# Nanobody substitutions against a bacterial DUF1330 domain-containing protein

An arginine stood out on one strand of the target, a bacterial DUF1330 domain-containing protein. In the starting complex it met one negative and two positive side chains of the binder, a 122-residue nanobody. All structures and binding effects described here came from computation rather than measurement.

Target sequence: MSAYVVMIRERTLDQAEMTQYAKLATLAREGHEITPLVRYGALEVLEGANVEGCLIHQFPTTKDAQNWYHSAKYQEAVKHRHKGAKYSVLIVEGVEG

Starting nanobody: QVQLVESGGGVVQPGRSLRLSCAASGFTSSTNRMGWYRQAPGKQRELVASIFIKTSLTNYADSVKGRFTISRDNSKNTMYLQMNSLKPEDTAVYYCATEEIPDDLFGTYKHWGQGTQVTVSS

Backbone model:
Amino acid sequence: MSAYVVMIRERTLDQAEMTQYAKLATLAREGHEITPLVRYGALEVLEGANVEGCLIHQFPTTKDAQNWYHSAKYQEAVKHRHKGAKYSVLIVEGVEG
Amino acid sequence: QVQLVESGGGVVQPGRSLRLSCAASGFTSSTNRMGWYRQAPGKQRELVASIFIKTSLTNYADSVKGRFTISRDNSKNTMYLQMNSLKPEDTAVYYCATEEIPDDLFGTYKHWGQGTQVTVSS
Repeated sequence: MSAYVVMIRERTLDQAEMTQYAKLATLAREGHEITPLVRYGALEVLEGANVEGCLIHQFPTTKDAQNWYHSAKYQEAVKHRHKGAKYSVLIVEGVEG
Repeated sequence: QVQLVESGGGVVQPGRSLRLSCAASGFTSSTNRMGWYRQAPGKQRELVASIFIKTSLTNYADSVKGRFTISRDNSKNTMYLQMNSLKPEDTAVYYCATEEIPDDLFGTYKHWGQGTQVTVSS
């Protein structure tokens, strides 16, 4: 079953750190099968707290998503995202196709 | 390259109105939205209002809902922030900004204007 990484950016704290994150996270995609489904497209908050943006990437399996997140390259990139913004990030399993 | 120039700031009494303008140029296919941010002394810069370029969907901070209105004039490539019923807590430097989503980068990037001061005092 496909898995989905959902990243919700609540607030940007330090744009220079987010710029560094973007560069390193782009490099961390090498060797992983990642299908972008939503990349910070136009959004409307219908209920709940405001958020700035949403990214959704599809992976072949939950294990593939975990391998990407825990990879050495991504874990280096994520240090900058933690300094640069407040996010909620989760892996969620999709339905049977 | 994106260039943003704010105008319309000033000193006003509480309860009055101001209209900020942001003259914009250099948008690309990666330009996703425009917005107004503000930064008061000793505080972090916060989003006040934004508008998505393609859909015209708008978002507002709770503290300004019902008092502030963001709009665009596509023919002049200008964004506006109408600020009504101004309060002393609205005192800040107001920045026009864009958000870019380049296809070749993971994440987003912002361009900022120089800022315009709004002071609300009795």

Numbering is sequential along each chain and follows no antibody scheme. The target's arginine, Arg9, faced the binder's CDR1 and CDR3 loops, while CDR2 lay against target residues Ala42 to Glu44. Each variant was made from, and compared with, the working design, meaning the best one so far. All substitutions were in the binder.

## 1. Asp103→Glu

Asp103, in CDR3, only grazed the target's Arg39. With Asp103→Glu, the predicted affinity for the target fell, and aspartate was retained.

Glu103 made a backbone hydrogen bond to Arg39. Elsewhere, binder Trp112 met target Gln15, while binder Phe52 lost target Leu43. The longer side chain may have shifted the binder at some cost to CDR2.

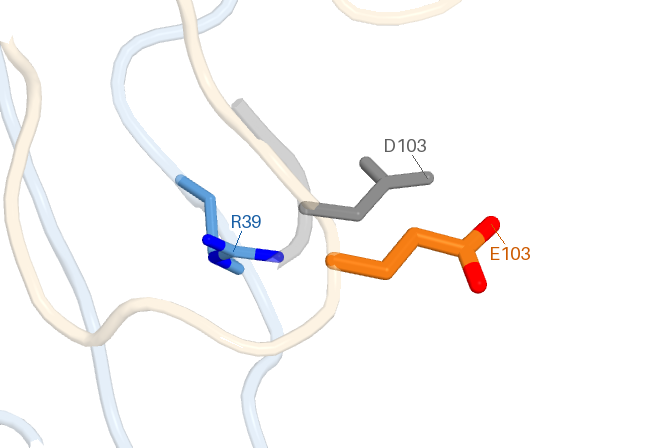
Asp103→Glu beside target Arg39, with the old side chain in gray, the new one in orange and target residues in blue. Here and below, any dashes link polar atoms that lie close in one sampled model; the description keeps to bonds found in a majority of the models.

## 2. Asp104→Glu

The next CDR3 residue, Asp104, made marginal contact with target Thr26. When it became glutamate, computed binding stayed about level, and the working design was left alone.

Glu104 formed a backbone hydrogen bond to target Arg39, with no evident benefit. The position seemed to accept either length of acidic side chain.

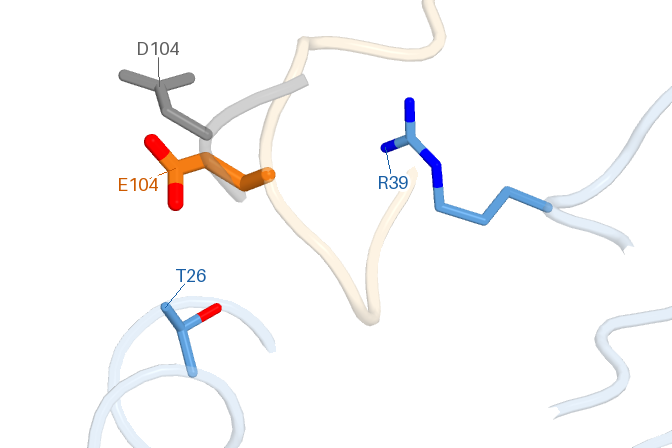
Asp104→Glu with target Thr26 and Arg39.

## 3. Phe106→Ser

Phe106, in CDR3, rested against target Tyr21, Ala25, Thr26 and His57 and made a backbone hydrogen bond to Thr26. The Phe106→Ser variant's predicted grip was looser than before, so it was dropped.

No reliable pose emerged to show the new contacts. A small, polar serine probably could not fill the space that the ring had occupied between the target's helix and strand.

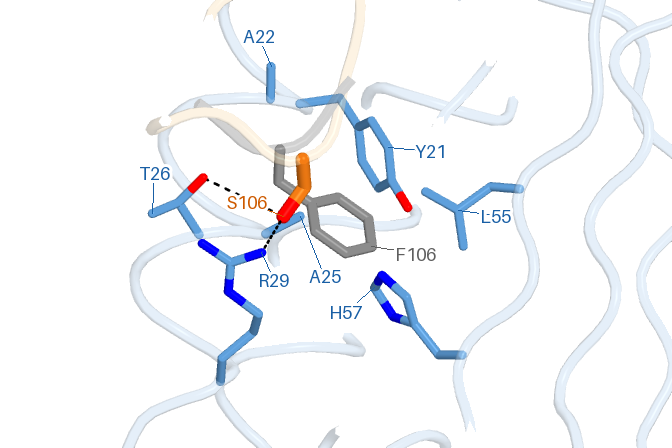
Phe106→Ser among target residues including Tyr21, Ala25, Thr26 and His57.

## 4. Glu99→Gln

Glu99, in CDR3, formed a salt bridge with target Arg9. The modelled consequence of Glu99→Gln was much worse binding, and glutamate stayed.

The variant could not be placed with confidence. Glutamine has nearly the shape of glutamate without its charge, which suggested that the charge mattered, especially with the binder's positive Arg33 and Lys110 also near Arg9.

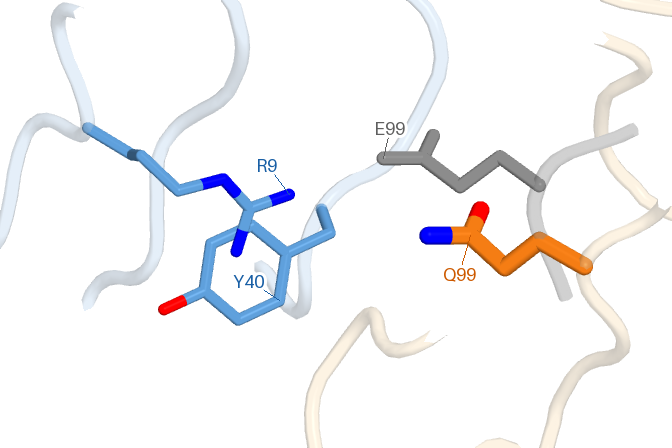
Glu99→Gln with target Arg9 and Tyr40.

## 5. Leu57→Lys and Asp103→Val

Leu57, in CDR2, lay against target Glu44, and Asp103 brushed target Arg39. In models of the complex, the variant with Leu57→Lys and Asp103→Val bound far less favorably than the working design. Neither substitution was kept.

Its pose was uncertain. Lysine could in principle pair with Glu44, but nothing showed that it did, and the loss could not be assigned to either substitution alone.

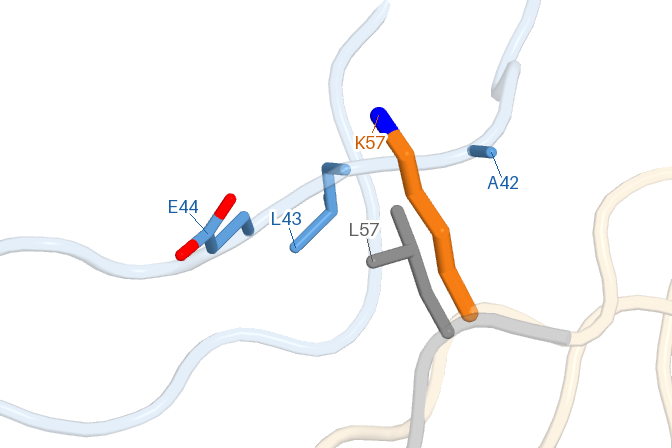
Leu57→Lys with target Ala42, Leu43 and Glu44.

## 6. Phe52→His

Phe52, in CDR2, covered target Ala42 and Leu43. With Phe52→His, computed affinity dropped, and phenylalanine remained.

There was no dependable structure to inspect. Histidine is also a flat ring, but it is smaller and more polar, and probably suited these two nonpolar residues less well.

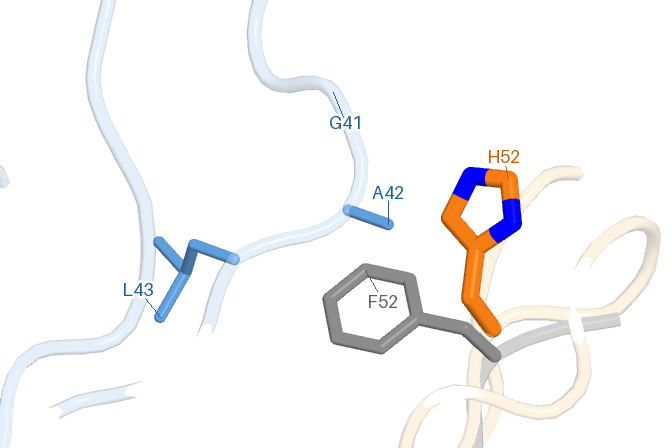
Phe52→His with target Gly41, Ala42 and Leu43.

## 7. Lys110→Asn

Lys110, in CDR3, hydrogen-bonded to target Thr12 and leaned on Gln15, with its positive charge close to that of Arg9. When asparagine took its place, predicted binding stayed roughly put, and the variant was not adopted.

Asn110 kept only the Gln15 contact. Binder Asn59 gained a hydrogen bond to the backbone of target Leu43, and target Arg39 gained a salt bridge with binder Asp103 and a backbone hydrogen bond with binder Leu105. These gains and the relief of repulsion may have offset the lost bond to Thr12.

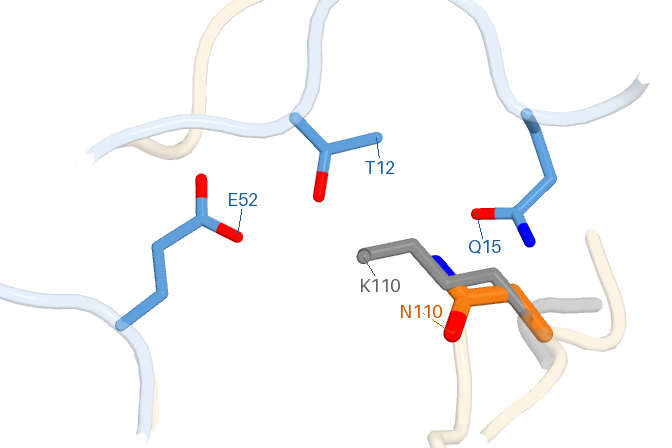
Lys110→Asn with target Thr12, Gln15 and Glu52.

## 8. Phe106→Val and Thr108→Pro

In CDR3, Phe106 sat against target Tyr21, Ala25, Thr26 and His57, while Thr108 hydrogen-bonded to target Arg9 and touched Tyr40. With valine and proline in their places, the modelled grip was far looser, and the pair was discarded.

The new contacts could not be established. Valine offers less surface than phenylalanine, and proline lacks a hydroxyl and constrains the backbone, so either or both could have been responsible.

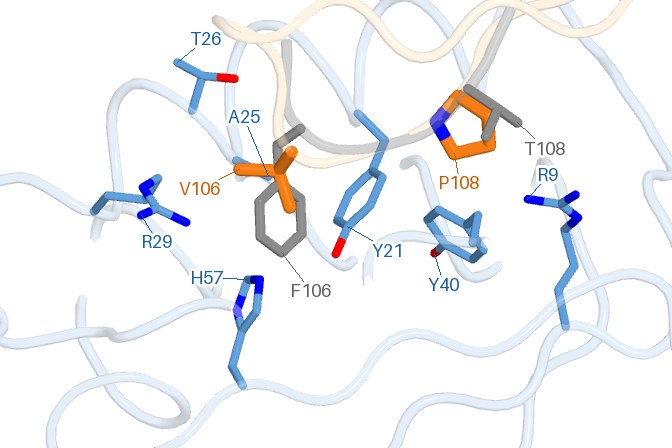
Phe106→Val and Thr108→Pro with target residues including Arg9, Tyr21, Tyr40 and His57.

## 9. Lys110→Ile

Lys110 still contacted target Thr12 and Gln15, near the like charge of Arg9. The substitution here was Lys110→Ile, and predicted binding improved greatly. This variant became the working design.

Ile110 packed against Thr12 and made a backbone hydrogen bond to Gln15. Binder Arg33 traded its hydrogen bond to the backbone of target Glu52 for a salt bridge, and the binder's framework Tyr37 also engaged Glu52. Binder Tyr60 and Ile101 lost their contacts with target Asn50 and Arg39, respectively. Asparagine had also removed the charge, without benefit, so the gain probably depended on isoleucine's branched, nonpolar shape.

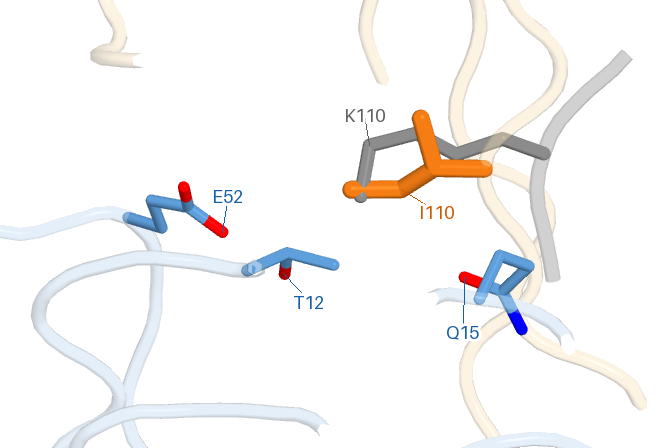
Lys110→Ile with target Thr12, Gln15 and Glu52.

## 10. Gly107→Lys

Gly107, in CDR3, scarcely reached target Ala22 and Tyr40. In the computed complex, the Gly107→Lys variant bound less favorably than the working design and was set aside.

Lys107 merely skimmed Ala22. Although some packing appeared elsewhere, binder Leu105 and Thr108 lost hydrogen bonds to target His57 and Arg9, binder Phe106 left target Met7, and binder Glu99 approached the like charge of target Glu52. Glycine's flexibility may have helped its neighbors settle.

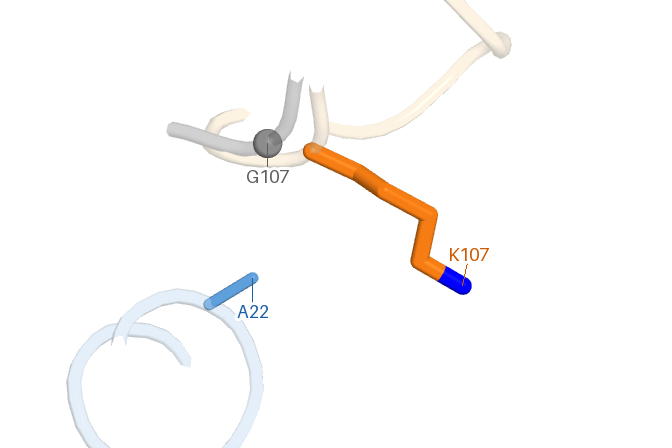
Gly107→Lys with target Ala22.

## 11. Thr108→Phe

Thr108 hydrogen-bonded to target Arg9, lay against Arg9 and Tyr40, and made a backbone hydrogen bond to Gln15. With Thr108→Phe, predicted affinity rose, and the substitution joined Ile110 in the working design.

Phe108 gave up the hydrogen bond to Arg9 but kept the other contacts and added target Thr12 and Met18. Binder Tyr109 also met Gln15. At target Glu52, binder Arg33 exchanged its salt bridge for packing and a bond to the backbone, and binder Tyr37 let go. The ring's broader coverage apparently outweighed the lost polar contacts.

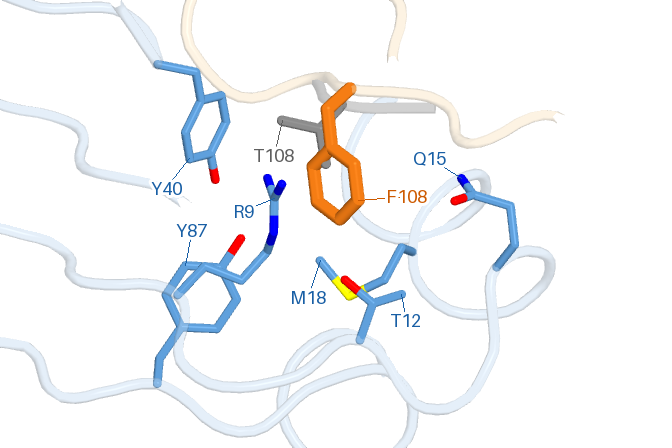
Thr108→Phe with target Arg9, Thr12, Gln15, Met18, Tyr40 and Tyr87.

## 12. Phe108→Ile

Phe108 now spanned target Arg9, Thr12, Met18 and Tyr40. When isoleucine replaced it, computed binding went down, so the ring stayed.

Ile108 held Arg9, Tyr40 and the backbone bond to target Gln15, but missed Thr12 and Met18. Binder Arg33, Phe52 and Asn59 also lost contacts, while binder Trp112 gained one. Nonpolar character alone seemed insufficient here without the reach of the ring.

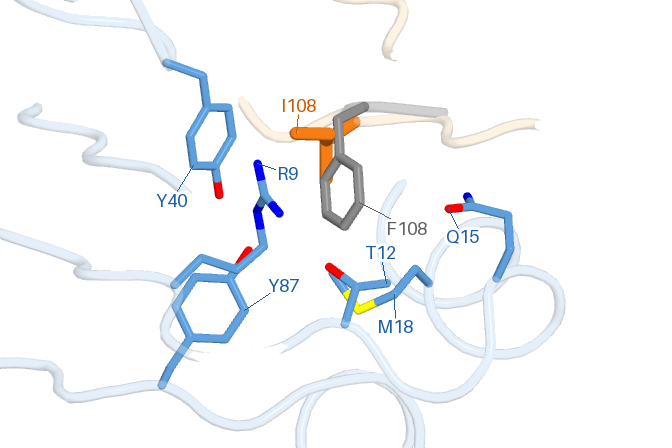
Phe108→Ile with target residues including Arg9, Thr12, Met18 and Tyr40.

## 13. Leu57→Phe

Leu57 by now lay along target Ala42, Leu43 and Glu44. The Leu57→Phe variant's predicted grip was not appreciably tighter or looser, and leucine was left in place.

Phe57 touched the same residues. This stretch apparently had room for a ring but offered it nothing more to hold.

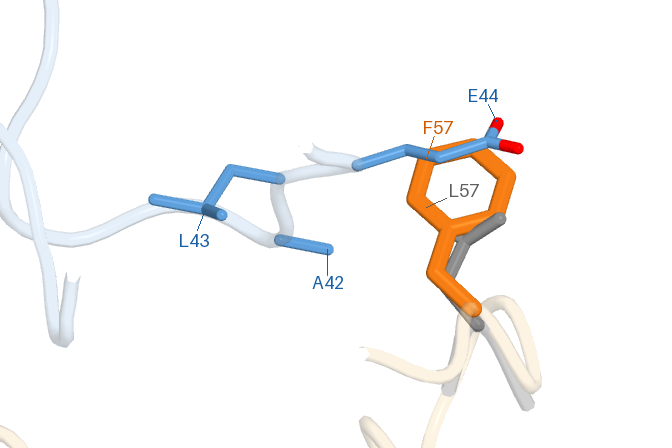
Leu57→Phe with target Ala42, Leu43 and Glu44.

## 14. Asn59→Thr

Asn59, in CDR2, hydrogen-bonded to the backbone of target Leu43 and Val45. For Asn59→Thr, the prediction was that binding held about steady, and the working design did not change.

Thr59 made only glancing contact with target Leu43 and Asn50. The asparagine's hydrogen bonds therefore seemed to add little on balance, perhaps because water could satisfy the same groups.

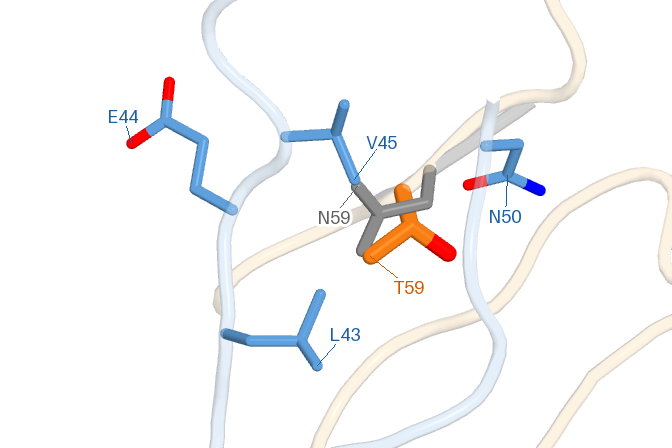
Asn59→Thr with target Leu43, Glu44, Val45 and Asn50.

## 15. Asn59→Tyr

Asn59, with its bonds to target Leu43 and Val45, was next replaced by tyrosine. In models of the complex, this variant bound less favorably than the working design and was not kept.

Tyr59 rested on target Asn50 instead. Binder Arg33 and Leu47 lost their packing against target Glu52, and binder Gln44 lost target Leu13. Since threonine had shed the same hydrogen bonds harmlessly, the likelier cause was the bulky ring nudging the nanobody's framework away.

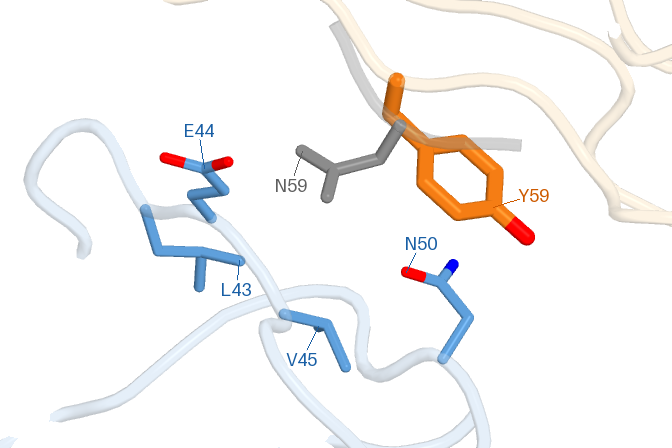
Asn59→Tyr with target Leu43, Glu44, Val45 and Asn50.

## 16. Phe106→Met and Gly107→Leu

Phe106 was now nestled among target Met7, Tyr21, Ala25, His57 and Trp68, while Gly107 lightly touched target Ala22 and Tyr40. With Phe106→Met and Gly107→Leu, predicted affinity fell sharply, and both were rejected.

Met106 retained only His57, Leu107 lay against Ala22, and binder Asp104 lost a backbone hydrogen bond to target Arg39. A vacated aromatic pocket was a plausible cause, though its effect could not be separated from the loss of glycine.

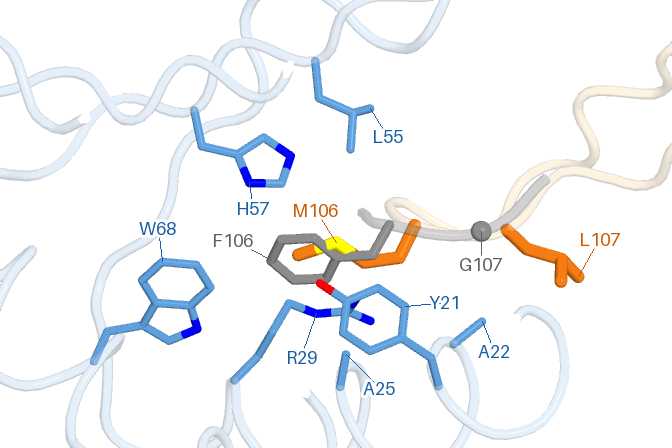
Phe106→Met and Gly107→Leu with target residues including Tyr21, Ala22, His57 and Trp68.

## 17. Thr55→Met and Leu105→Tyr

Thr55, in CDR2, touched target Ala42. Leu105, in CDR3, fitted among target Arg29, Ile34, Pro36 and His57, with a backbone hydrogen bond to His57. When Thr55→Met and Leu105→Tyr were made together, modelled binding went down, and neither was carried forward.

Both new residues kept the old partners, so the local contacts did not explain the decline. Elsewhere, binder Arg33 lost its hold on target Glu52, which may have contributed.

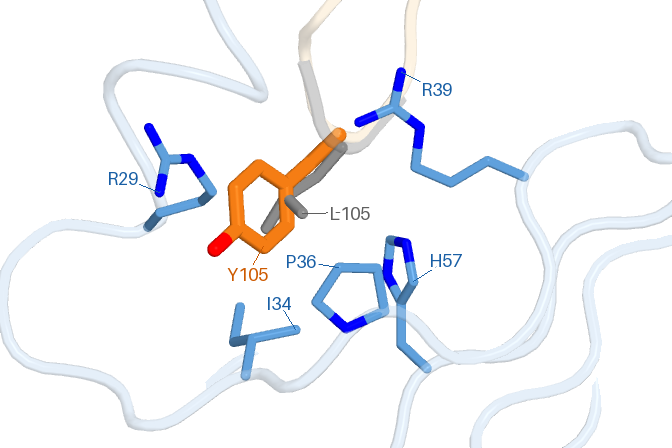
Leu105→Tyr with target Arg29, Ile34, Pro36, Arg39 and His57.

## 18. Leu57→Ile and Glu100→Thr

Leu57 contacted target Ala42, Leu43 and Glu44, whereas Glu100, in CDR3, had no lasting partner on the target. The variant with Leu57→Ile and Glu100→Thr had a tighter predicted grip and became the working design.

Ile57 touched only Glu44, Thr100 likewise found no regular partner, and binder Asn59 gained packing against target Val45. These contacts did not readily explain the gain. A subtle reseating of CDR2 or the removal of a negative charge might have helped, but neither substitution was tried alone.

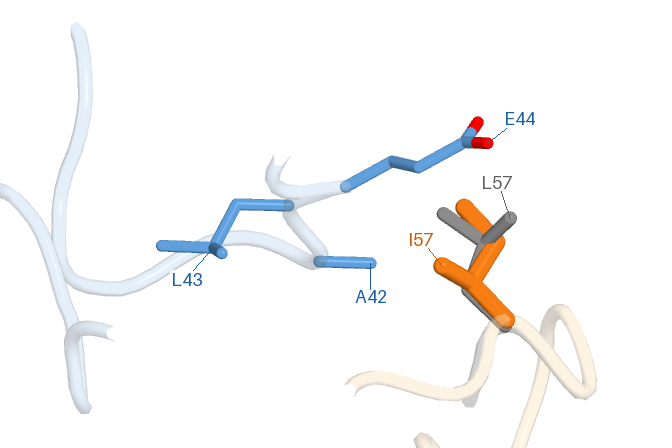
Leu57→Ile with target Ala42, Leu43 and Glu44.

## 19. Asn59→Asp

Asn59 bonded to the backbone of target Leu43 and Val45 and also leaned on Val45. The computed consequence of Asn59→Asp was worse binding, so asparagine stayed.

Asp59 kept the packing but lost the hydrogen bonds, as expected of a side chain with no amide to donate them. Given that threonine had been tolerated, the penalty more likely came from placing a negative charge near backbone carbonyls and target Glu44.

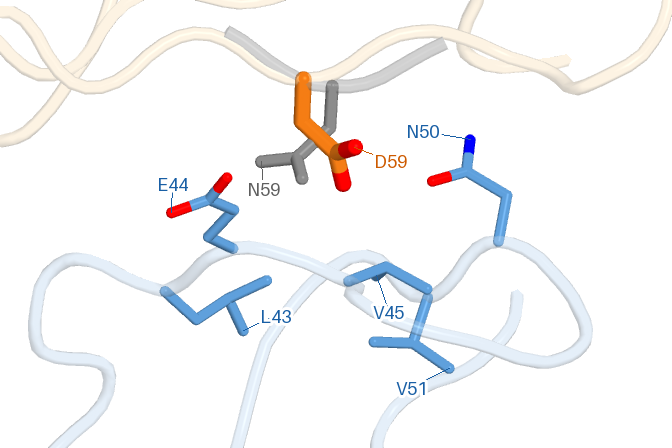
Asn59→Asp with target Leu43, Glu44, Val45, Asn50 and Val51.

## The final design and what the target favored

The best design overall was variant 18, which carried Leu57→Ile, Glu100→Thr, Thr108→Phe and Lys110→Ile. It was predicted to bind far better than the starting nanobody, and its interface was modelled with confidence.

Final nanobody: QVQLVESGGGVVQPGRSLRLSCAASGFTSSTNRMGWYRQAPGKQRELVASIFIKTSITNYADSVKGRFTISRDNSKNTMYLQMNSLKPEDTAVYYCATETIPDDLFGFYIHWGQGTQVTVSS

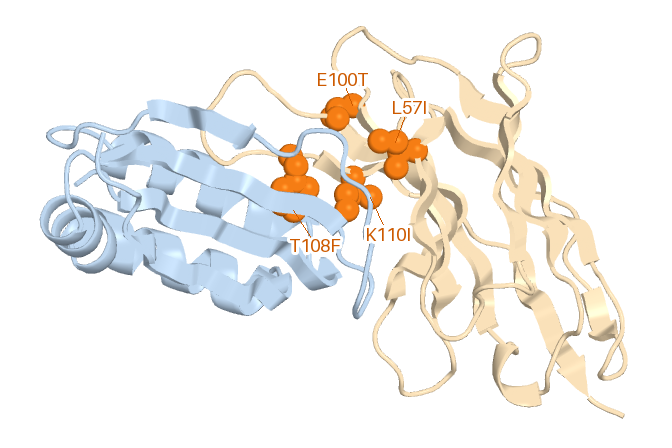
The whole final complex, with the target in pale blue, the binder in pale orange and the side chains that differ from the start as orange spheres.

The predictions favored a binder whose CDR3 met target Arg9 with an acid and covered the nearby surface with nonpolar side chains. That meant Glu99 for the salt bridge, an aromatic Phe108 reaching target Thr12 and Met18, and a branched Ile110 against Thr12. They also favored Phe106 in the pocket lined by target Tyr21, His57 and Trp68, with a flexible Gly107 beside it.

In CDR2, the models preferred a nonpolar ring at position 52, over target Ala42 and Leu43, and a small, neutral, polar residue at 59. Position 57 accepted leucine or phenylalanine, and isoleucine there was favored in combination with Thr100.

The binder changes that the predictions argued against were neutralizing Glu99, replacing the rings at 106 or 108 with smaller groups, making position 52 more polar, lengthening Asp103, putting lysine at 107, and placing a bulky or acidic side chain at 59.